Substitutions in a minibinder against a bacterial histidine kinase domain protein

The target is a bacterial signal transduction histidine kinase dimerisation/phosphoacceptor domain-containing protein.

Target sequence: MKDMEVPRIGMEIRELVHSLNNKMMVIVGRTELALYTGRCGEDILKEVLATSKEVLGLIKKLGQLGRKLSEQEGRNGGSSGRIEGSVGQEDNCGGGVGEA

Starting minibinder: PTFLQILKRAAEQAKAVEELIKLLINKSGGKNPKIVRELREALKEQRAALNEFADDIDERFEKKRRRS

Modelled complex:
Amino acid sequence: MKDMEVPRIGMEIRELVHSLNNKMMVIVGRTELALYTGRCGEDILKEVLATSKEVLGLIKKLGQLGRKLSEQEGRNGGSSGRIEGSVGQEDNCGGGVGEA
Amino acid sequence: PTFLQILKRAAEQAKAVEELIKLLINKSGGKNPKIVRELREALKEQRAALNEFADDIDERFEKKRRRS
């Protein structure tokens, strides 16, 4: 389990970025709908606010993971190309993707 | 794509979303002032987090070679 620490952190970063992109797309869609329809009421503002708070949390988690990765093995260029070729490693290893 | 590229792209997208939220606030035309205030406060916190995040990325992952 320990020998998978760097790949696991990298996978969590990718999952957080994916979630971040999804949340940002919600904000874009709601905002563009409001601009197109001229309807900018309380319900759209509430949804955008709630989603913005989720985006903030994801950004903070990404910062924590980046710091954690740097402390683990950041000195030896741990993310400077060694991990670049590690694709297709998602063999349903745990399915714990949704637990983050 | 490297972790650094992934993280920078996420920061750029969040910055673009921040601009869209500003447009939404302007579109509200002064209605719903409590929600707008909360939105502005959330944007302020997001901007601070993005700035701190960008500094961490430049310092820890790019090794300050970006200036050359």

Every structure and binding outcome here comes from computation, and none has been measured.

1. Q: Should the design with valine in place of Phe3 be considered a downgrade from the starting binder? A: No, it is a predicted upgrade and becomes the running best. In the binder's first helix, Phe3 rests against target Gly10 and Leu69, whereas valine meets target Ile13. Binder Ile6 also gains contact with target Arg14, and the backbone of binder Pro1 hydrogen-bonds to that arginine. The smaller side chain may let this end of the helix settle closer.

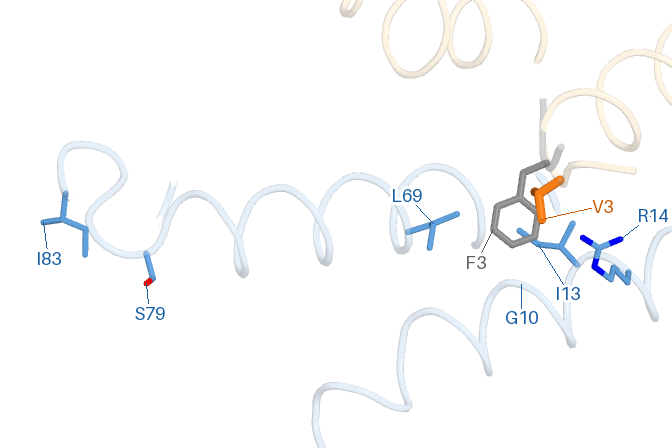
Valine in place of Phe3 near target Gly10, Ile13, Arg14 and Leu69, with the old side chain gray, the new one orange and the target's residues blue. In every panel, a dashed line is a polar contact in that particular model; the text counts only contacts that most of the models share.

2. Q: Does histidine in place of Asn32 impair binding to the target? A: No, predicted binding is left intact, and the running best stays as it is. In the loop between the binder's helices, either polar side chain lies against target Glu42 and Leu45, so the ring seems to add little.

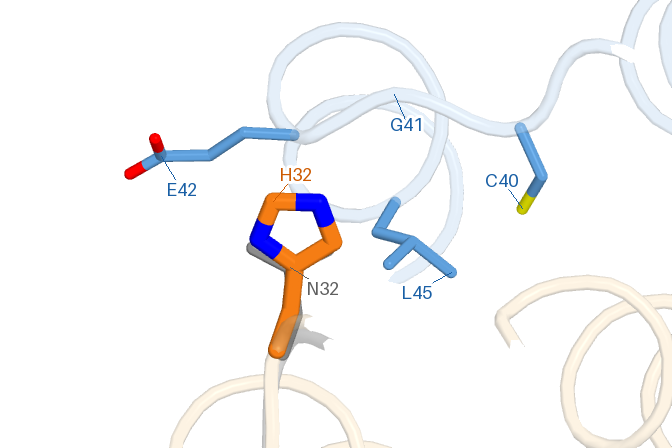
Histidine in place of Asn32, beside target Glu42 and Leu45.

3. Q: If the running best acquires leucine in place of Val17, which way does binding move? A: Downward, the prediction says, so valine stays. Both side chains reach from the first helix to target Met24 and Ile27, so the contacts alone do not explain the loss. Possibly the longer leucine crowds a space that valine already fills.

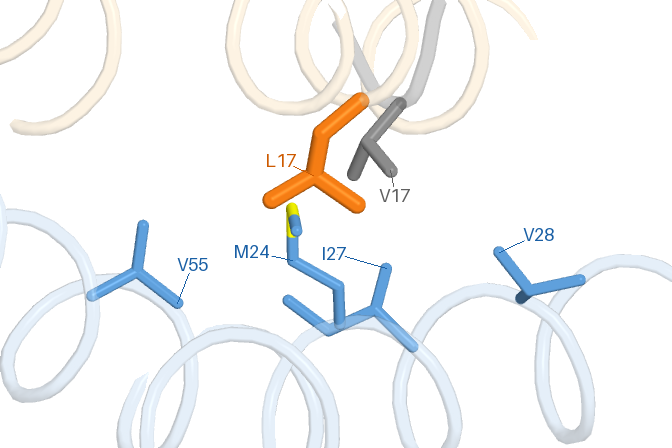
Leucine in place of Val17, with target Met24, Ile27, Val28 and Val55.

4. Q: What is the predicted binding consequence of tryptophan in place of Leu7? A: None, and leucine is retained. From the first helix, Leu7 touches target Ile13 and Leu62, while tryptophan keeps only Leu62. Elsewhere, binder Glu38 forms a salt bridge with target Lys53, and binder Phe53 meets target Gly66. The site appears to tolerate a large hydrophobic ring without rewarding it.

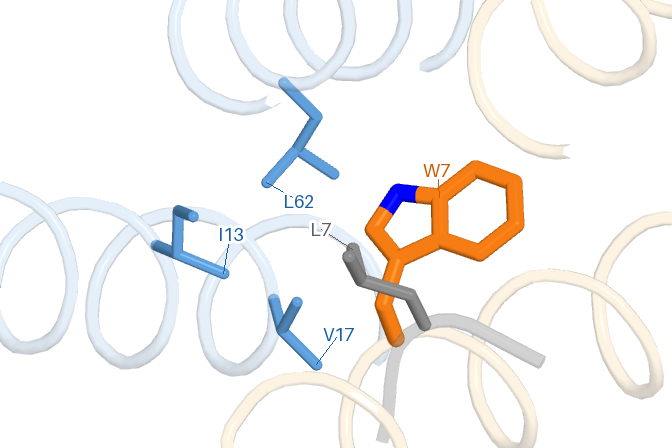
Tryptophan in place of Leu7, near target Ile13, Val17 and Leu62.

5. Q: How would you characterise the effect of tyrosine in place of Leu50? A: Unfavourable: predicted binding suffers, and the substitution is dropped. Both residues lie against target Ile59 from the second helix. Binder Asp56 loses its salt bridge to target Arg67, while the one between binder Glu38 and target Lys53 appears. These shifts do not settle the cause, but a rigid ring with a polar tip may suit this nonpolar spot less well than leucine.

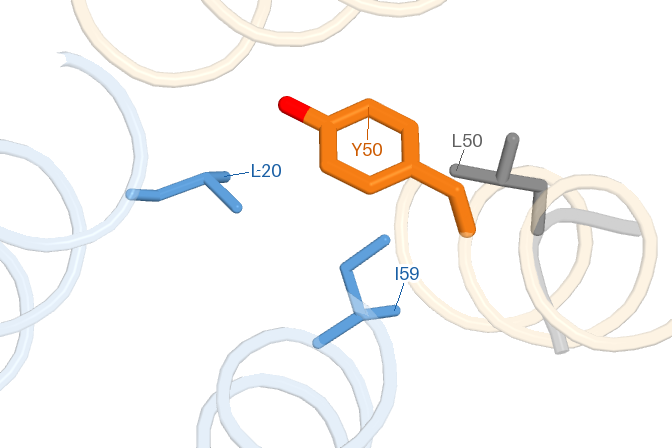
Tyrosine in place of Leu50, with target Leu20 and Ile59.

6. Q: How does binding shift, if at all, with glycine in place of Ala10? A: It shifts sharply downward in the prediction, so alanine stays. Ala10 only grazes target Val17, Leu20 and Met24, yet with glycine the binder can no longer be placed reliably on the target. Glycine removes a methyl group and makes the backbone more flexible, which may both leave a gap and weaken the first helix.

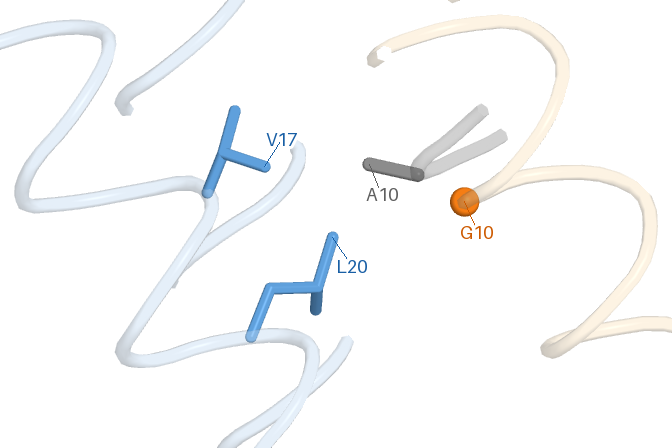
Glycine in place of Ala10, near target Val17 and Leu20.

7. Q: Is the design with valine in place of Leu43 a downgrade from the running best? A: No, it is essentially a lateral move in predicted binding and is not adopted. Neither side chain at this second-helix position holds a lasting contact with the target. The salt bridge from binder Glu38 to target Lys53 appears again without an overall gain, suggesting that it counts for little by itself.

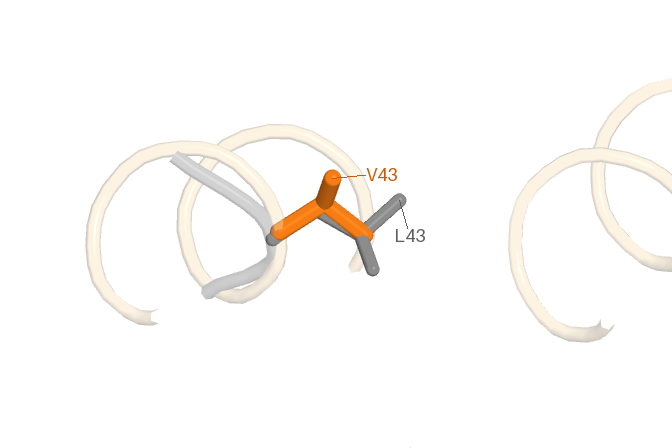
Valine in place of Leu43, with no target residue close enough to be drawn.

8. Q: Does tryptophan in place of Pro1 impair binding? A: Yes, predicted binding is impaired, and proline stays. At the binder's tip, the Pro1 backbone hydrogen-bonds to target Arg14. Tryptophan loses that bond and finds no stable partner of its own. Proline's constrained ring may help hold the backbone where the arginine can reach it.

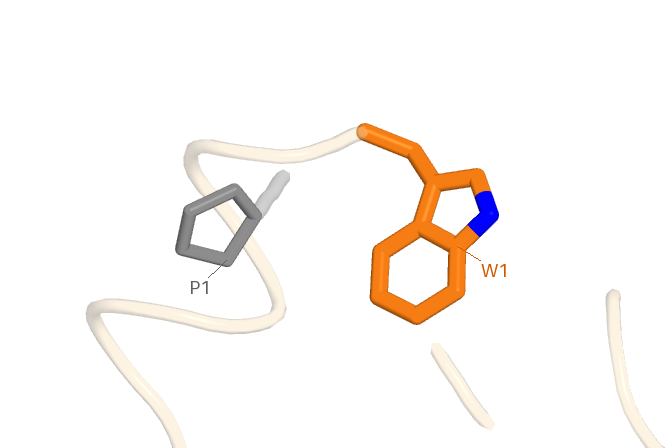
Tryptophan in place of Pro1, with the old binder laid onto the new pose and no target residue close enough to be drawn.

9. Q: Suppose the running best acquires leucine in place of Asp56: which direction does binding move? A: Upward, by prediction, and this design becomes the running best. In the second helix, aspartate's salt bridge to target Arg67 gives way to leucine resting on target Gly66. Glycine leaves the target's backbone exposed, and covering it with a nonpolar side chain may be worth more than a charge pair near water. Binder Ile35 also gains target Leu49, while binder Glu38 and Glu45 form salt bridges with target Lys53 and Lys60, respectively.

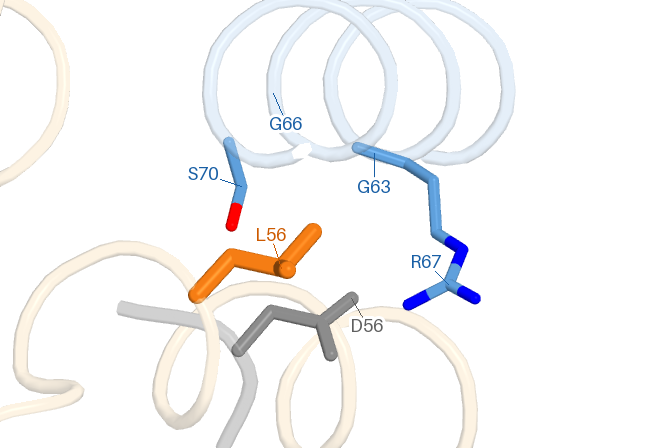
Leucine in place of Asp56, with target Gly63, Gly66, Arg67 and Ser70.

10. Q: What verdict describes the predicted binding consequence of leucine in place of Phe53? A: Improvement, and the substitution is carried forward. Phe53, in the second helix, sits against target Leu62, whereas leucine only brushes Leu62 and Gly63. Binder Leu20 also loses touch with target Thr31. These lighter contacts do not account for the gain, though a smaller side chain might fit more easily between the helices.

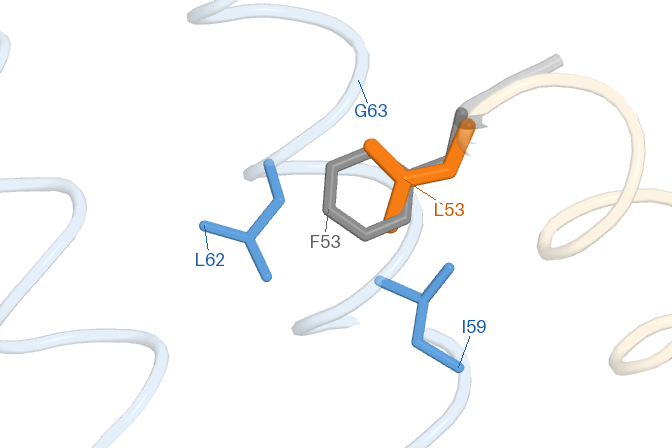
Leucine in place of Phe53, near target Ile59, Leu62 and Gly63.

11. Q: What is the effect on binding of lysine in place of Leu24? A: Strongly unfavourable: predicted binding suffers badly, so leucine stays. Late in the first helix, Leu24 nestles among target Thr31, Cys40, Leu45 and Val48. Lysine merely skims target Leu35, and the binder moves. Binder Pro1 and Ile6 lose target Arg14, and binder Val3 trades target Ile13 for Val17. Although binder Ala10 and Gln13 gain contacts, the likely lesson is that this largely nonpolar pocket cannot accommodate a charge.

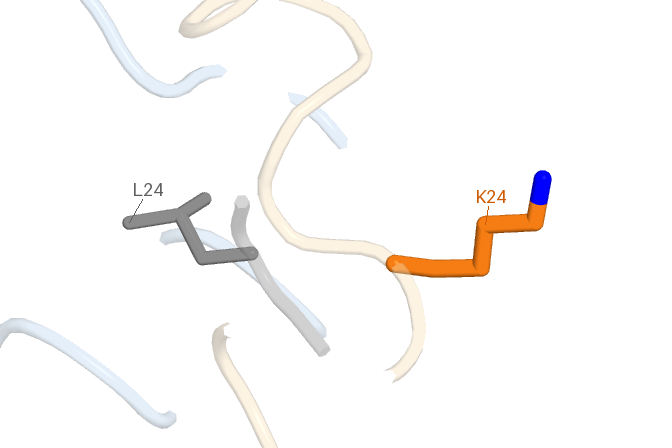
Lysine in place of Leu24, with the old binder laid onto the new pose and no target residue close enough to be drawn.

12. Q: Can you tell how binding shifts, if at all, with methionine in place of Arg60? A: Predicted binding shifts upward, giving a new running best. Far along the second helix, Arg60 hydrogen-bonds to target Ser70 and pairs with target Glu73. Methionine gives up these polar links and lies against target Leu69 and Ser70. Binder Lys63 now hydrogen-bonds to Ser70, and binder Ala10 settles onto target Val17. A flexible nonpolar chain plausibly covers the leucine better, while the serine still has a polar partner.

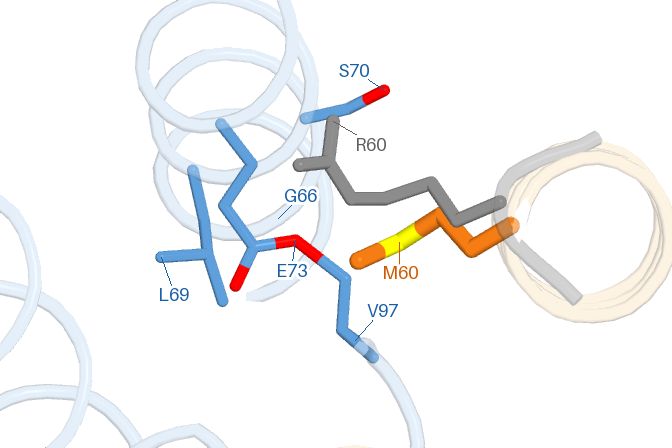
Methionine in place of Arg60, with the old binder laid onto the new pose, near target Gly66, Leu69, Ser70 and Glu73.

13. Q: Should valine in place of Ile6 count as a downgrade from the running best? A: No, the prediction makes it a lateral move, and isoleucine is retained. The shorter valine still reaches target Val17 from the first helix but loses target Arg14. That particular contact with the arginine therefore seems dispensable.

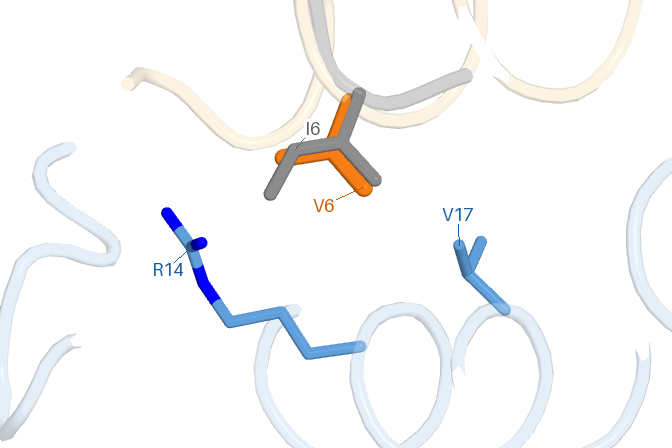
Valine in place of Ile6, with target Arg14 and Val17.

14. Q: Does histidine in place of Asn32 impair binding in the present running best? A: No, predicted binding is again left intact, and asparagine stays. Either loop residue touches target Glu42 and Leu45, just as before. The substitutions since adopted in the second helix do not appear to alter what this position needs.

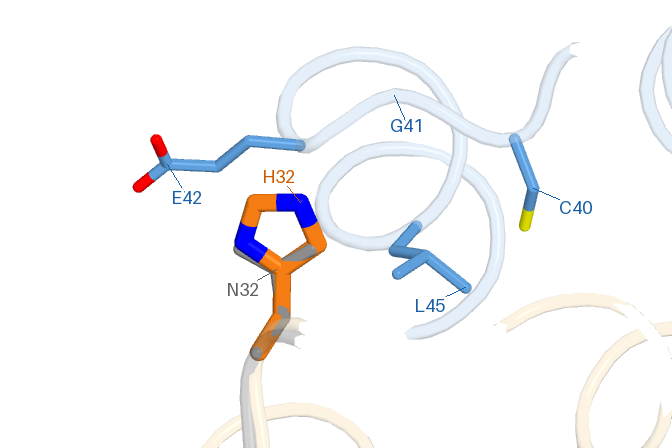
Histidine in place of Asn32, near target Cys40, Gly41, Glu42 and Leu45.

15. Q: If the running best acquires alanine in place of Leu7, alanine in place of Gln13 and methionine in place of Glu38, which way does binding move? A: Steeply downward, as modelled, and the whole set is discarded. Beforehand, binder Leu7 touches target Ile13 and Leu62, binder Gln13 touches target Met24, and binder Glu38 lies on target Leu49 while pairing with Lys53. Afterwards, no dependable bound arrangement emerges. The alanines may strip packing from the first helix, and methionine cannot form the salt bridge, but no single substitution can be blamed.

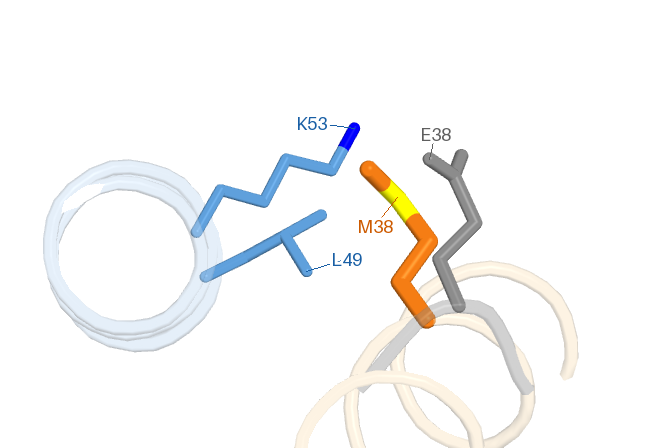
Methionine in place of Glu38, with the variant laid onto the earlier design's pose, near target Leu49 and Lys53.

16. Q: What happens to predicted binding with methionine in place of Leu7, alanine in place of Ser28 and valine in place of Ala42? A: Improvement, and all are carried forward. Met7 keeps leucine's contacts with target Ile13 and Leu62. Ala28, like serine, lies only lightly against target Cys40 and Leu45. In the second helix, Ala42 scarcely reaches target Leu49 and Leu56, whereas valine presses against target Ser52, Lys53 and Leu56. Binder Leu53 also firms up against target Leu62. Valine filling spare room is a plausible contribution, but the credit belongs to the set.

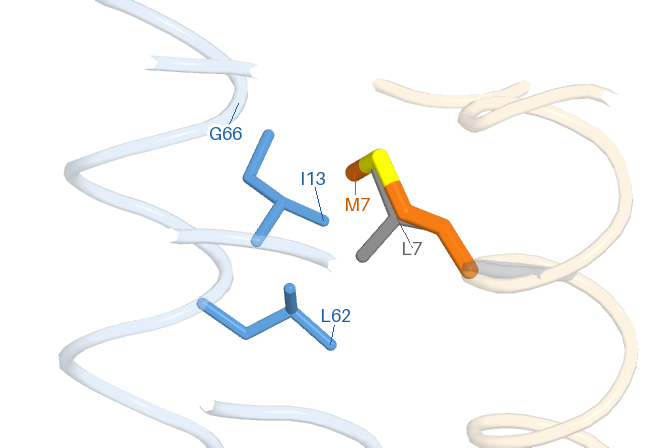
Methionine in place of Leu7, with the old binder laid onto the new pose, near target Ile13, Leu62 and Gly66.

17. Q: How would you characterise the effect of alanine in place of Lys64? A: Neutral: predicted binding is unaltered, and lysine stays. Neither residue, near the end of the second helix, engages the target consistently, which probably explains why removing the charge matters so little.

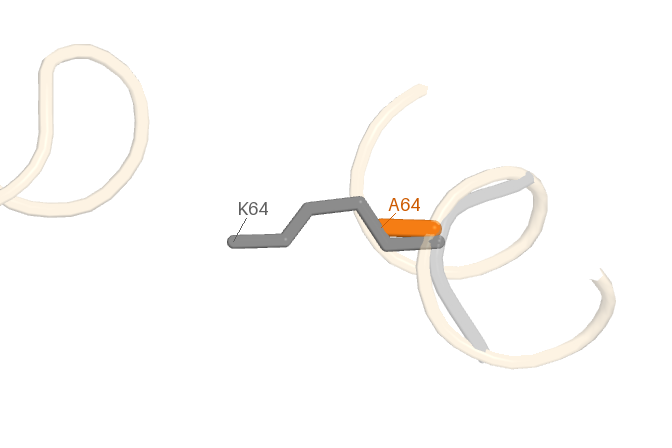
Alanine in place of Lys64, with no target residue close enough to be drawn.

The best design overall is design 16, which carries Val3, Met7, Ala28, Val42, Leu53, Leu56 and Met60. It is predicted to bind far better than the starting binder, with a confidently modelled interface.

Final sequence: PTVLQIMKRAAEQAKAVEELIKLLINKAGGKNPKIVRELREVLKEQRAALNELADLIDEMFEKKRRRS

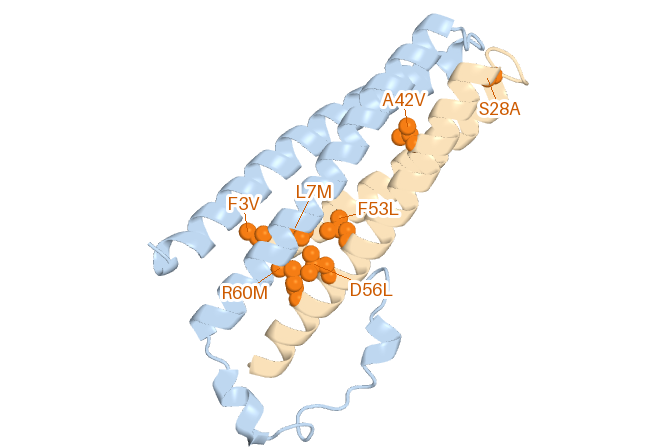
The whole final complex, with the target pale blue, the binder pale orange and the side chains that differ from the start shown as orange spheres.

What does this target want from a binder? The predictions favor two helices presenting mostly nonpolar side chains of small to medium size. Along the first, they favor Pro1 with its backbone near target Arg14, valine at 3 against target Ile13, and a sizeable hydrophobic residue at 7 against target Leu62. Alanine suits position 10 by target Val17, and valine suits position 17 by target Met24 and Ile27. Leu24 appears to be an anchor in the pocket formed by target Thr31, Cys40, Leu45 and Val48.

Along the second helix, the predictions favor leucines at 50, 53 and 56, facing target Ile59, Leu62 and Gly66, and methionine at 60 against target Leu69. At 56 and 60, nonpolar packing is preferred even at the cost of a salt bridge. Binder Ile35 and Leu39 cover target Leu49, and Glu38 and Glu45 pair with target lysines, though none of these is tested alone. Val42 is supported only as part of a set, while positions 6, 32, 43 and 64 tolerate the substitutions tried.

Above all, the predictions favor avoiding glycine at 10, lysine at 24, and the combination of alanines at 7 and 13 with methionine at 38. They also weigh against extra bulk at 1, 17 and 50, and against phenylalanine at 3 and 53, where smaller side chains fare better.